Interviewer: The chemical problem here is a mixed surface: acidic side chains lie close to exposed phenylalanines and a tryptophan, with arginines nearby. A binder has to satisfy the charges without giving up the greasy contacts. The target is a bacterial nucleotidyltransferase domain-containing protein, and the binder is a nanobody, a single antibody domain that reaches out with three loops, CDR1 to CDR3. Both chains are numbered sequentially from their first residue.
Target sequence: MNSWMQRLVDGARKILPEGYGLYLFGSRAAGGGADSDYDLGVDGPVPLPAGVMTRLEEMGDALPTLAKLDWVDLRRVQAGFREACLRGAVRLG
Starting nanobody, our first current lead: QVQLQESGGGLVQPGGSLRLSCAASGSTGRIKFMGWYRQPPGKQREWVATISRHDVTYYADSVKGRFAISRDNAKNTVYLQMNDLKPEDTAVYYCNALNSNGDSWGQGTQVTVSS

This is the structural model for those sequences.
């Protein structure tokens, strides 16, 4: 895990409510893709409270990287897609 | 916000093929995932397929190997190629676009697989 990803995980831990996990999914988790962003899933018991996703996005934008981060609240997608995302995901925190 | 318009639905015999299209307009630069869901008669809406803005594809087990999701080079249109259609595929098909603030839905297009 590179240094800016460790800062991502540490920052997300401070922002996410108790009981939420952070996951990397998509092409980076599957080891593929030509030029891929980081697809970041958050998953907990219910959808994230208002404002939390914005705080995550702002924290991510401040990281020392040119990588693009695509955040998704997995409780806001349909259950079938959520399960597919988690099946291939790498848990980051 | 994002507006979605589906097209390409219709009546087809079992074993046949259809290609659905979904054109996105409006604030499309924030779309992270586009996909297809379907609602069979008398059933709840179920997920079919999703494509990321980086062309990573995901499929429900019931359609894997028969359906293919893709984007055109303009990146505002998503397609669902449906092959080897079965009566169980009969449903209203909805396009979905997902960003960090939630999702947008099209109005739906009817697909009927019947003899």
């Amino acid at each position: 895990m590179n240094s800016w990803m460790q800062r991502l995980v540490d920052g997300a831990r401070k922002i996410l409510p108790e009981g939420y996990g952070l996951y990397l999914f998509g092409s980076r988790a599957a080891g593929g893709g030509a030029d891929s962003d980081y697809d970041l899933g958050v998953d907990g018991p219910v959808p994230l409270p208002a404002g939390v996703m914005t705080r995550l996005e702002e924290m991510g934008d401040a990281l020392p990287t040119l990588a693009k981060l695509d955040w998704v609240d997995l409780r806001r997608v349909q259950a079938g897609f959520r399960e597919a995302c988690l099946r291939g995901a790498v848990r980051l925190g | 916000q994002v507006q979605l318009q589906e097209s390409g639905g219709g009546l087809v015999q079992p074993g046949g093929s259809l290609r659905l299209s979904c054109a996105a307009s409006g604030s499309t630069g924030r779309i992270k995932f586009m996909g297809w869901y379907r609602q069979p008669p008398g059933k709840q809406r179920e997920w079919v397929a999703t494509i990321s803005r980086h062309d990573v594809t995901y499929y429900a087990d019931s359609v894997k190997g028969r359906f293919a999701i893709s984007r055109d080079n303009a990146k505002n249109t998503v397609y669902l190629q449906m092959n080897d259609l079965k009566p169980e595929d009969t449903a209203v098909y909805y396009c979905n676009a997902l960003n960090s603030n939630g999702d947008s839905w099209g109005q739906g297009t009817q697909v009927t697989v019947s003899s």

Designer: One caution before we begin: every structure and every binding effect we discuss is computed by structure-based prediction, and none has been measured.

Interviewer: Start in CDR1 with Lys32Ala. Explain what this substitution does to the binding of the nanobody.

Designer: It improves predicted binding, so Ala32 goes into the current lead. Lys32 makes a salt bridge with the target's Glu57, hydrogen-bonds to the backbone of Trp71 and packs against Asp70. Ala32 keeps only the Asp70 contact. In the model, though, the binder's Phe33 now reaches target Asp39, Arg53 packs on Asp70, and Ser100 packs on Met53. The smaller side chain may let its neighbours settle closer, which would offset the lost charge pair.

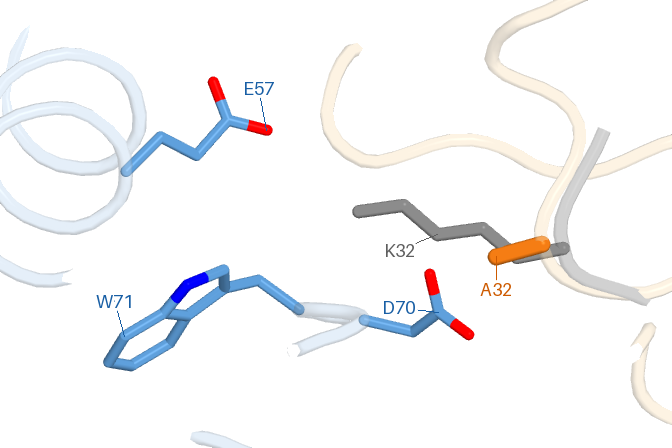
Lys32Ala, with the old side chain in gray, the new one in orange, and target residues Glu57, Asp70 and Trp71 in blue. The close-ups each come from a single predicted structure, whose polar contacts are dashed; a bond that most other predictions lack is treated as absent in the text.

Interviewer: Now CDR3, with Ser100Asp. Does it hurt or help binding to the target?

Designer: It hurts, and the predicted loss is large, so Ser100 stays. Ser100 hydrogen-bonds to the target's Glu57 and packs on Met53. Asp100 loses both contacts and puts a negative charge near Glu57, which is also negative. Repulsion between the two acids is the likely reason. A new hydrogen bond from the binder's Tyr58 to target Asp39 doesn't make up for it.

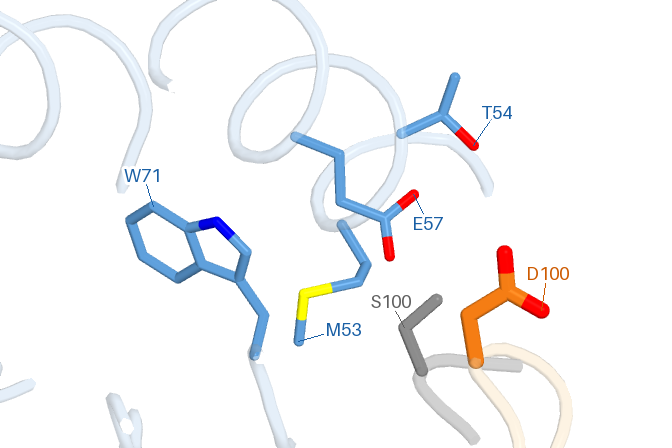
Ser100Asp, shown with target residues Met53, Thr54, Glu57 and Trp71.

Interviewer: Take a paired variant: Thr50Glu in CDR2 together with Ser100Gln in CDR3. If we make both, do we lose affinity?

Designer: Yes, predicted affinity falls a long way, and neither substitution is kept. In the current lead, Thr50 packs on target Phe81, while Ser100 holds its contacts with Met53 and Glu57. The variant has no reliable modelled pose, so there are no new contacts to read. Glu50 would set a charge against a hydrophobic ring, which is a plausible problem, but the pair can't tell us how much each substitution contributes.

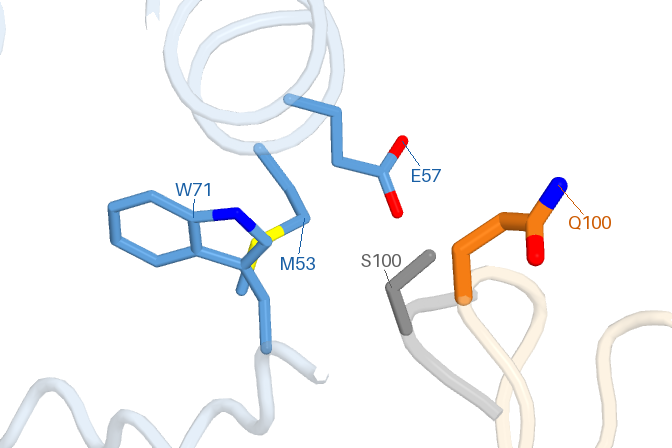
Ser100Gln, laid onto the earlier design's pose, with target residues Met53, Glu57 and Trp71.

Interviewer: Tyr58Gln, at the far end of CDR2. Explain what it does to the binding.

Designer: It impairs binding severely in the prediction, so Tyr58 remains. Tyr58 packs on the target's Phe25 and Phe81 and hydrogen-bonds to the backbone of Gly26. With Gln58, the model no longer settles on a trustworthy pose. Glutamine can still form hydrogen bonds but has no aromatic ring, so the loss of the ring beside two phenylalanines is the probable cause.

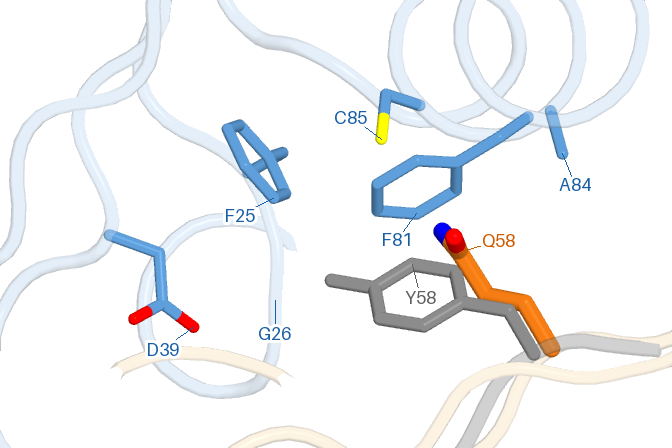
Tyr58Gln, shown with target residues Phe25, Gly26, Asp39, Phe81, Ala84 and Cys85.

Interviewer: Here is a triple: Arg30Ile and Phe33Trp in CDR1, with Tyr58Ile in CDR2. Do these hurt or help the nanobody's binding?

Designer: They hurt, with a large predicted drop, and the current lead is unchanged. Arg30 has no steady contact with the target at this stage. Phe33 packs on target residues Phe25, Asp39, Val72 and Phe81, and Tyr58 has the contacts we just covered. The triple variant gives no dependable pose. Ile58, like Gln58, lacks an aromatic ring, which may matter here too, but with three changes at once none can be singled out.

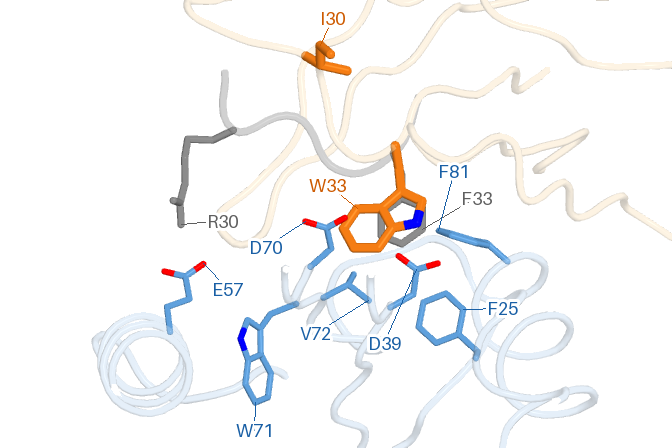
Phe33Trp and Arg30Ile, shown with target residues Phe25, Asp39, Glu57, Asp70, Trp71, Val72 and Phe81.

Interviewer: Staying with those two aromatic positions, consider Phe33Tyr plus Tyr58Trp. Do we lose affinity?

Designer: No, we gain it, according to the prediction, and both substitutions join the current lead. Tyr33 still packs on the target's Phe25 and Asp39 and adds a hydrogen bond to Asp39, though it gives up Val72 and Phe81. Trp58 loses the hydrogen bond to the Gly26 backbone but packs on Gly26 as well as Phe25 and Phe81. A plausible reading is that both positions stay aromatic while Tyr33 adds a polar group that suits an acid. The two gains can't be separated.

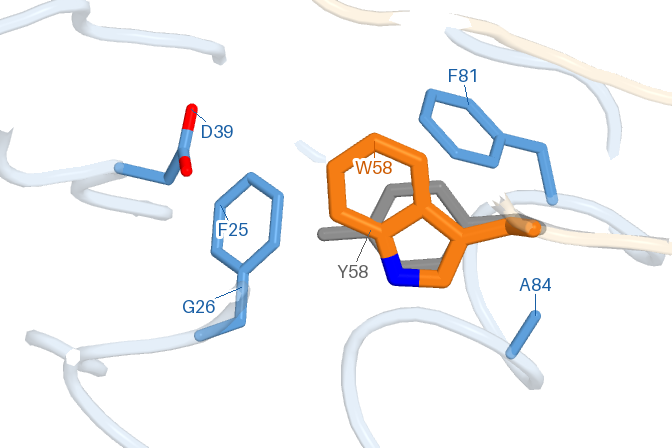
Tyr58Trp, shown with target residues Phe25, Gly26, Asp39, Phe81 and Ala84.

Interviewer: Then Arg30Ser with Trp58Phe. Explain their effect on binding.

Designer: Together they weaken predicted binding greatly, so Arg30 and Trp58 stay. In the new lead, Arg30 forms a salt bridge with target Glu57, and Ser30 has no steady contact. Phe58 packs on the same three residues as Trp58: Phe25, Gly26 and Phe81. The lost charge pair is the only visible difference, but it's a thin explanation for so large a drop, and the smaller ring may contribute too.

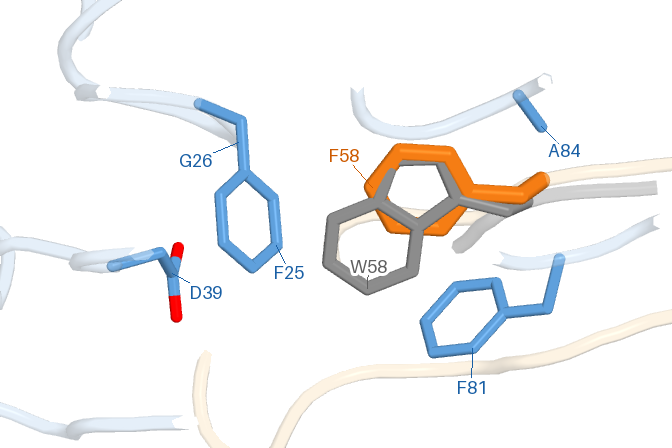
Trp58Phe, shown with target residues Phe25, Gly26, Asp39, Phe81 and Ala84.

Interviewer: What about Ala32Leu in CDR1 with Ser100Gly in CDR3? Hurt or help?

Designer: They hurt: predicted binding is plainly worse, and neither is adopted. Ala32 packs on the target's Asp70, whereas Leu32 only grazes Asp70 and Trp71. Ser100 packs on Met53 and Trp71 and hydrogen-bonds to Glu57. Gly100 has no side chain to make that bond and keeps only weak contacts. That loss is a reasonable suspect, but the bulkier Leu32 changed at the same time. Tyr33 does gain packing on Phe81.

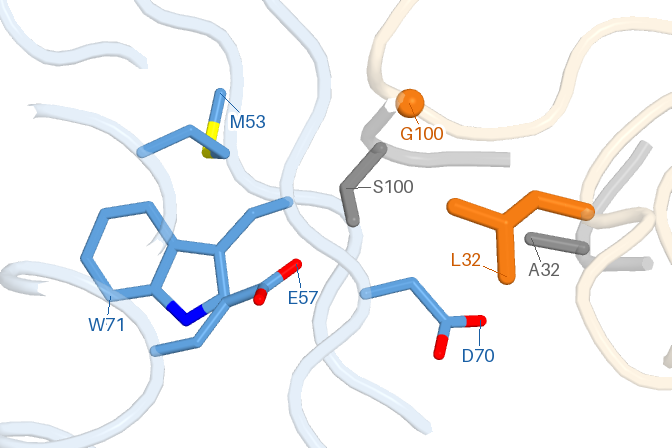
Ser100Gly and Ala32Leu, shown with target residues Met53, Glu57, Asp70 and Trp71.

Interviewer: A single change now, Tyr33Val in CDR1. If we make it, do we lose affinity?

Designer: Yes, a great deal of it by prediction, and Tyr33 stays. Tyr33 packs on target Phe25 and Asp39 and hydrogen-bonds to Asp39. With Val33, the model finds no convincing pose. Valine is hydrophobic but has neither a ring for Phe25 nor a polar group for Asp39, and that double loss probably explains the result. Since nothing else changed, the penalty belongs to this substitution.

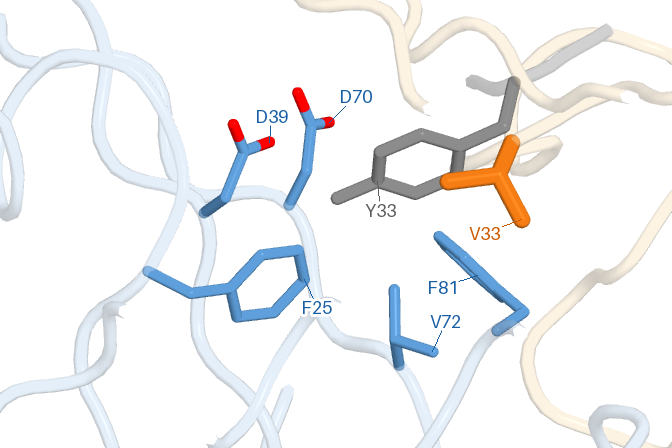
Tyr33Val, shown with target residues Phe25, Asp39, Asp70, Val72 and Phe81.

Interviewer: Another triple: Arg30Lys and Tyr33Ser in CDR1, and His54Phe in CDR2. Explain what they do.

Designer: They impair predicted binding badly, and all three are dropped. The nanobody also docks differently in this model. Lys30 doesn't recover Arg30's salt bridge with target Glu57. Ser33 leaves Phe25 and Asp39, hydrogen-bonds to the backbone of Ala89 and packs on Val90. His54 had packed on and hydrogen-bonded to Asp37, while Phe54 packs on Ala30 instead. Losing the aromatic ring at 33 may help unseat the binder, but the three effects are entangled.

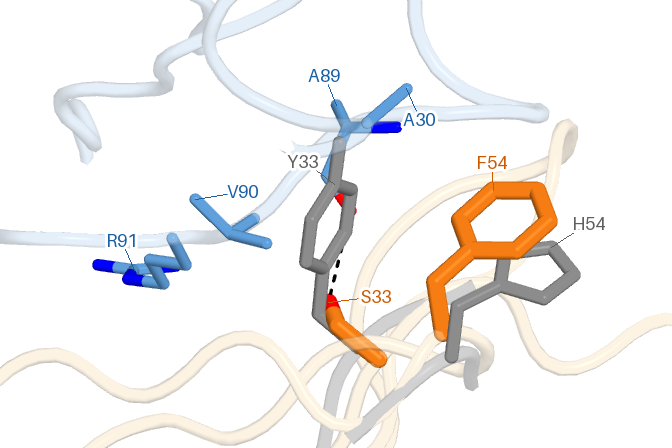
Tyr33Ser and His54Phe, with the old binder laid onto the new pose and target residues Ala30, Ala89, Val90 and Arg91.

Interviewer: Three more together: Ser52Asn in CDR2, with Asn101His and Asp103Gln in CDR3. Do they hurt or help?

Designer: They help in the prediction, and all three enter the current lead. Ser52 hardly makes contact with the target's Asp39, but Asn52 hydrogen-bonds to it. Asn101 and Asp103 have no steady contacts. His101 packs on Met53, Thr54 and Glu57 and hydrogen-bonds to Glu57, while Gln103 hydrogen-bonds to the backbone of Arg76. Arg30 loses its salt bridge with Glu57, so that bond isn't essential. The likely benefit is more polar partners for a polar, acidic surface, though we can't rank the three.

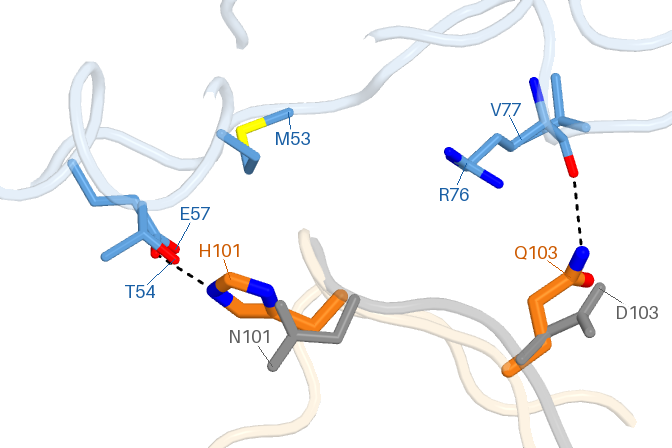
Asn101His and Asp103Gln, shown with target residues Met53, Thr54, Glu57, Arg76 and Val77.

Interviewer: Gly29Ser, in CDR1. Do we lose affinity with that one?

Designer: No, predicted affinity is about the same, and with no gain to justify it, Gly29 stays. Neither glycine nor serine at 29 makes a steady contact with the target, which fits a neutral result. The model shows the binder's Arg53 adding some packing on target Asp70, but that brings no visible benefit.

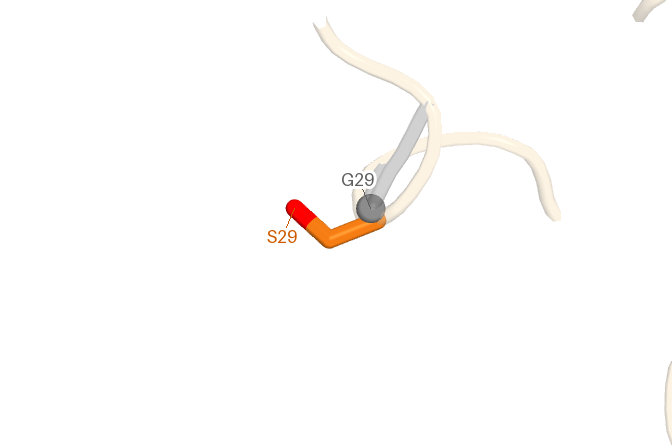
Gly29Ser, with no target residue close enough to be drawn.

Interviewer: Suppose lysine returns to CDR1 as Ala32Lys, alongside His101Ser in CDR3. Explain the effect on binding.

Designer: Predicted binding gets much worse, so Ala32 and His101 are retained. Lys32 packs on the target's Asp70, as Ala32 does, but doesn't regain the salt bridge with Glu57 seen in the starting design. Ser101 loses everything His101 had with Met53, Thr54 and Glu57. Tyr33 also loses Asp70, and Ser100 loses its packing on Met53 and Trp71. The smaller Ser101 probably can't span the gap, but Lys32 may share the blame.

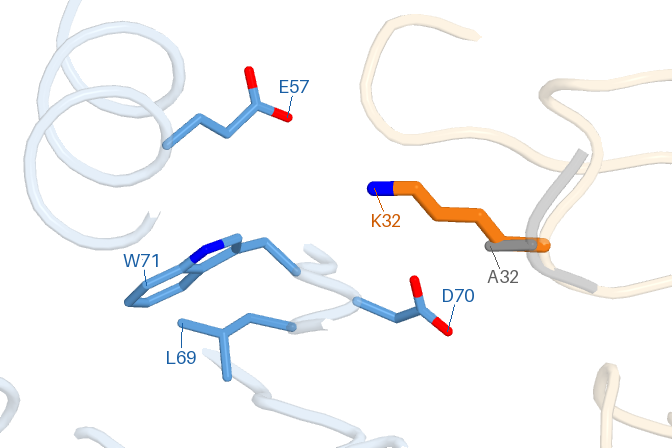
Ala32Lys, shown with target residues Glu57, Leu69, Asp70 and Trp71.

Interviewer: Tyr33Val comes up again, this time with Thr50Ile in CDR2. Does the pair hurt or help?

Designer: It hurts, with another large predicted loss, and the current lead stands. Tyr33 now packs on target residues Phe25, Asp39, Asp70 and Val72 and keeps its hydrogen bond to Asp39. Thr50 packs on Phe81. The variant yields no pose worth trusting. Val33 was already very costly alone, so the missing aromatic and polar groups probably matter again. What Ile50 adds or removes stays hidden.

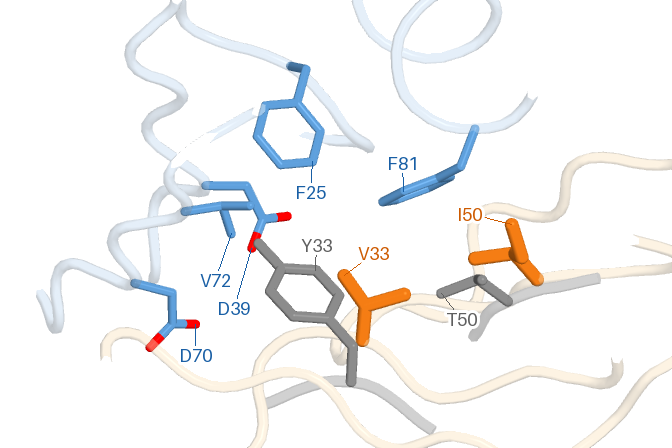
Tyr33Val and Thr50Ile, shown with target residues Phe25, Asp39, Asp70, Val72 and Phe81.

Interviewer: And Tyr33Arg with the same Thr50Ile? An arginine might like those acids. Do we lose affinity?

Designer: Yes, the prediction has it falling sharply, and neither substitution is kept. Arg33 does form a salt bridge with the target's Asp39, hydrogen-bonds to the backbone of Asp70 and packs on Val72. It no longer packs on Phe25, and the binder's Asp61 loses its salt bridge with target Arg87. Ile50 still packs on Phe81, just as Thr50 does. It seems that charge alone doesn't replace an aromatic ring at 33, though Ile50 isn't fully cleared.

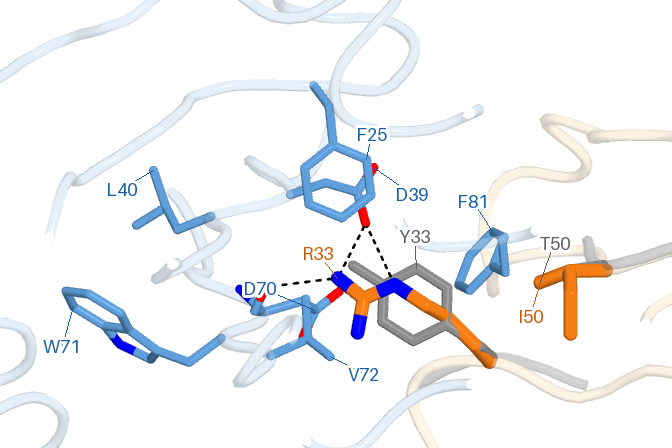
Tyr33Arg and Thr50Ile, shown with target residues Phe25, Asp39, Leu40, Asp70, Trp71, Val72 and Phe81.

Interviewer: One residue along in CDR1, Met34Arg. Explain what it does to binding.

Designer: It leaves predicted binding about where it was, and Met34 stays. Neither side chain makes a steady contact with the target. Even a change from hydrophobic to positively charged has little direct effect when the residue isn't touching the surface.

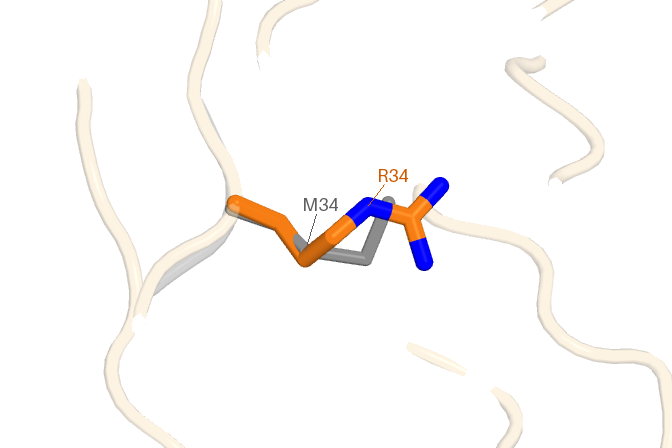
Met34Arg, with no target residue close enough to be drawn.

Interviewer: Back in CDR2, try Val56Leu with Trp58Tyr. Hurt or help?

Designer: They hurt: predicted binding is plainly weaker, and both are left out. Trp58 packs on the target's Phe25, Gly26, Phe81 and Ala84. Tyr58 gains a hydrogen bond to the Gly26 backbone but packs only on Phe81 and Ala84. Leu56 shifts its packing from Ser27 to Gly26. Tyr33 loses Asp70, and Asp61 loses its salt bridge with Arg87. The smaller ring's reduced packing is a fair suspect, but Leu56 can't be ruled out.

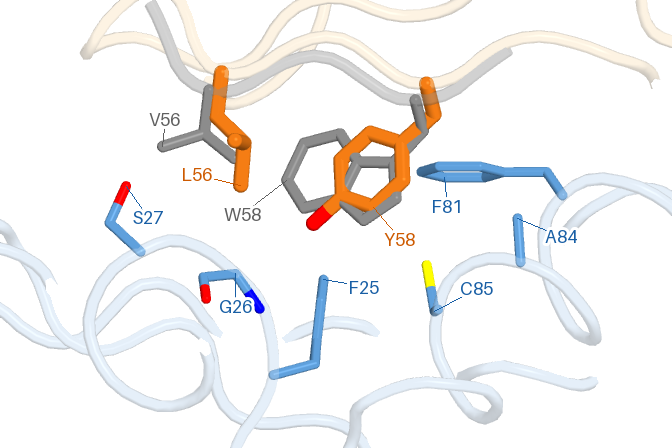
Trp58Tyr and Val56Leu, shown with target residues Phe25, Gly26, Ser27, Phe81, Ala84 and Cys85.

Interviewer: And His54Gly with Val56Tyr, also in CDR2. Do we lose affinity?

Designer: No, predicted affinity rises, and both substitutions are carried forward. His54 packs on target Ser36 and Asp37 and hydrogen-bonds to Asp37, and Gly54 gives all of that up. Val56 packs on Ser27, while Tyr56 packs on both Gly26 and Ser27. The larger aromatic side chain probably more than covers the loss at 54, though the pair doesn't show whether Gly54 helps or is merely tolerated.

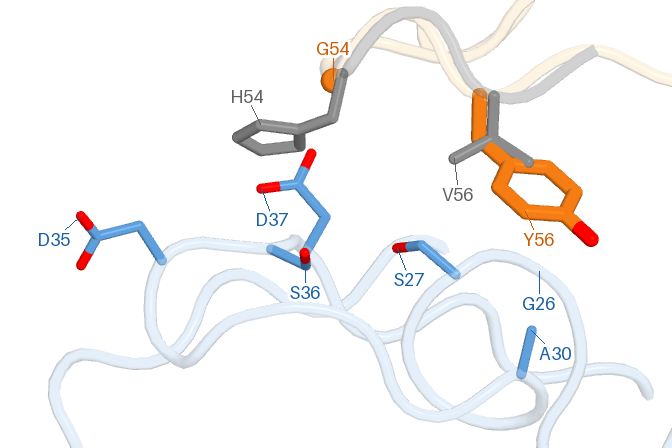
Val56Tyr and His54Gly, shown with target residues Gly26, Ser27, Ala30, Asp35, Ser36 and Asp37.

Interviewer: So which design is the best overall?

Designer: This one, with Ala32, Tyr33, Asn52, Gly54, Tyr56, Trp58, His101 and Gln103 in place of the starting residues. It is predicted to bind far better than the starting design, and its modelled interface is confident. Whether it binds in reality is unknown.
Best design: QVQLQESGGGLVQPGGSLRLSCAASGSTGRIAYMGWYRQPPGKQREWVATINRGDYTWYADSVKGRFAISRDNAKNTVYLQMNDLKPEDTAVYYCNALNSHGQSWGQGTQVTVSS

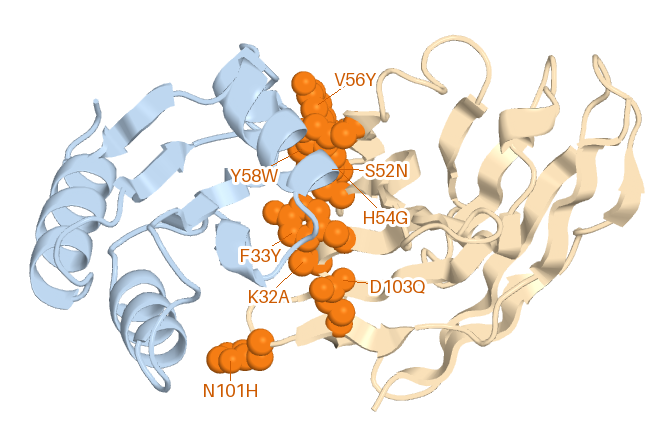
The whole complex, with the target in pale blue, the nanobody in pale orange, and side chains that differ from the start as orange spheres.

Interviewer: What does this target want from a binder?

Designer: The predictions favor an aromatic centre with polar contacts around it. Position 33 is the clearest case. Tyrosine suits it, packing on target Phe25 and hydrogen-bonding to Asp39, while valine alone is very costly, and serine and arginine appear only in losing combinations. Position 58 also wants a ring. Glutamine alone fails there, and tryptophan is in the best design, although its edge over tyrosine or phenylalanine was never isolated.

In CDR3, the predictions favor a small, neutral, hydrogen-bonding residue at 100. Serine fits beside Glu57, aspartate is strongly disfavoured, and glycine and glutamine did poorly in company. His101 and Gln103 add useful-looking contacts with Glu57 and the Arg76 backbone, as Asn52 does with Asp39, but those three arrived together. Tyr56 offers broader packing on Gly26 and Ser27, with the same kind of doubt because Gly54 came with it.

At 32, small alanine beats lysine in the one direct comparison, even though lysine had a salt bridge. Arg53, which pairs with Asp37 and Asp70, and Asp61, which pairs with Arg87, look worth keeping, but neither was varied. Positions 29 and 34 seem to matter little.

What to avoid, then, is a new acid beside Glu57, the loss of the rings at 33 and 58, and the assumption that an extra salt bridge will pay for lost packing.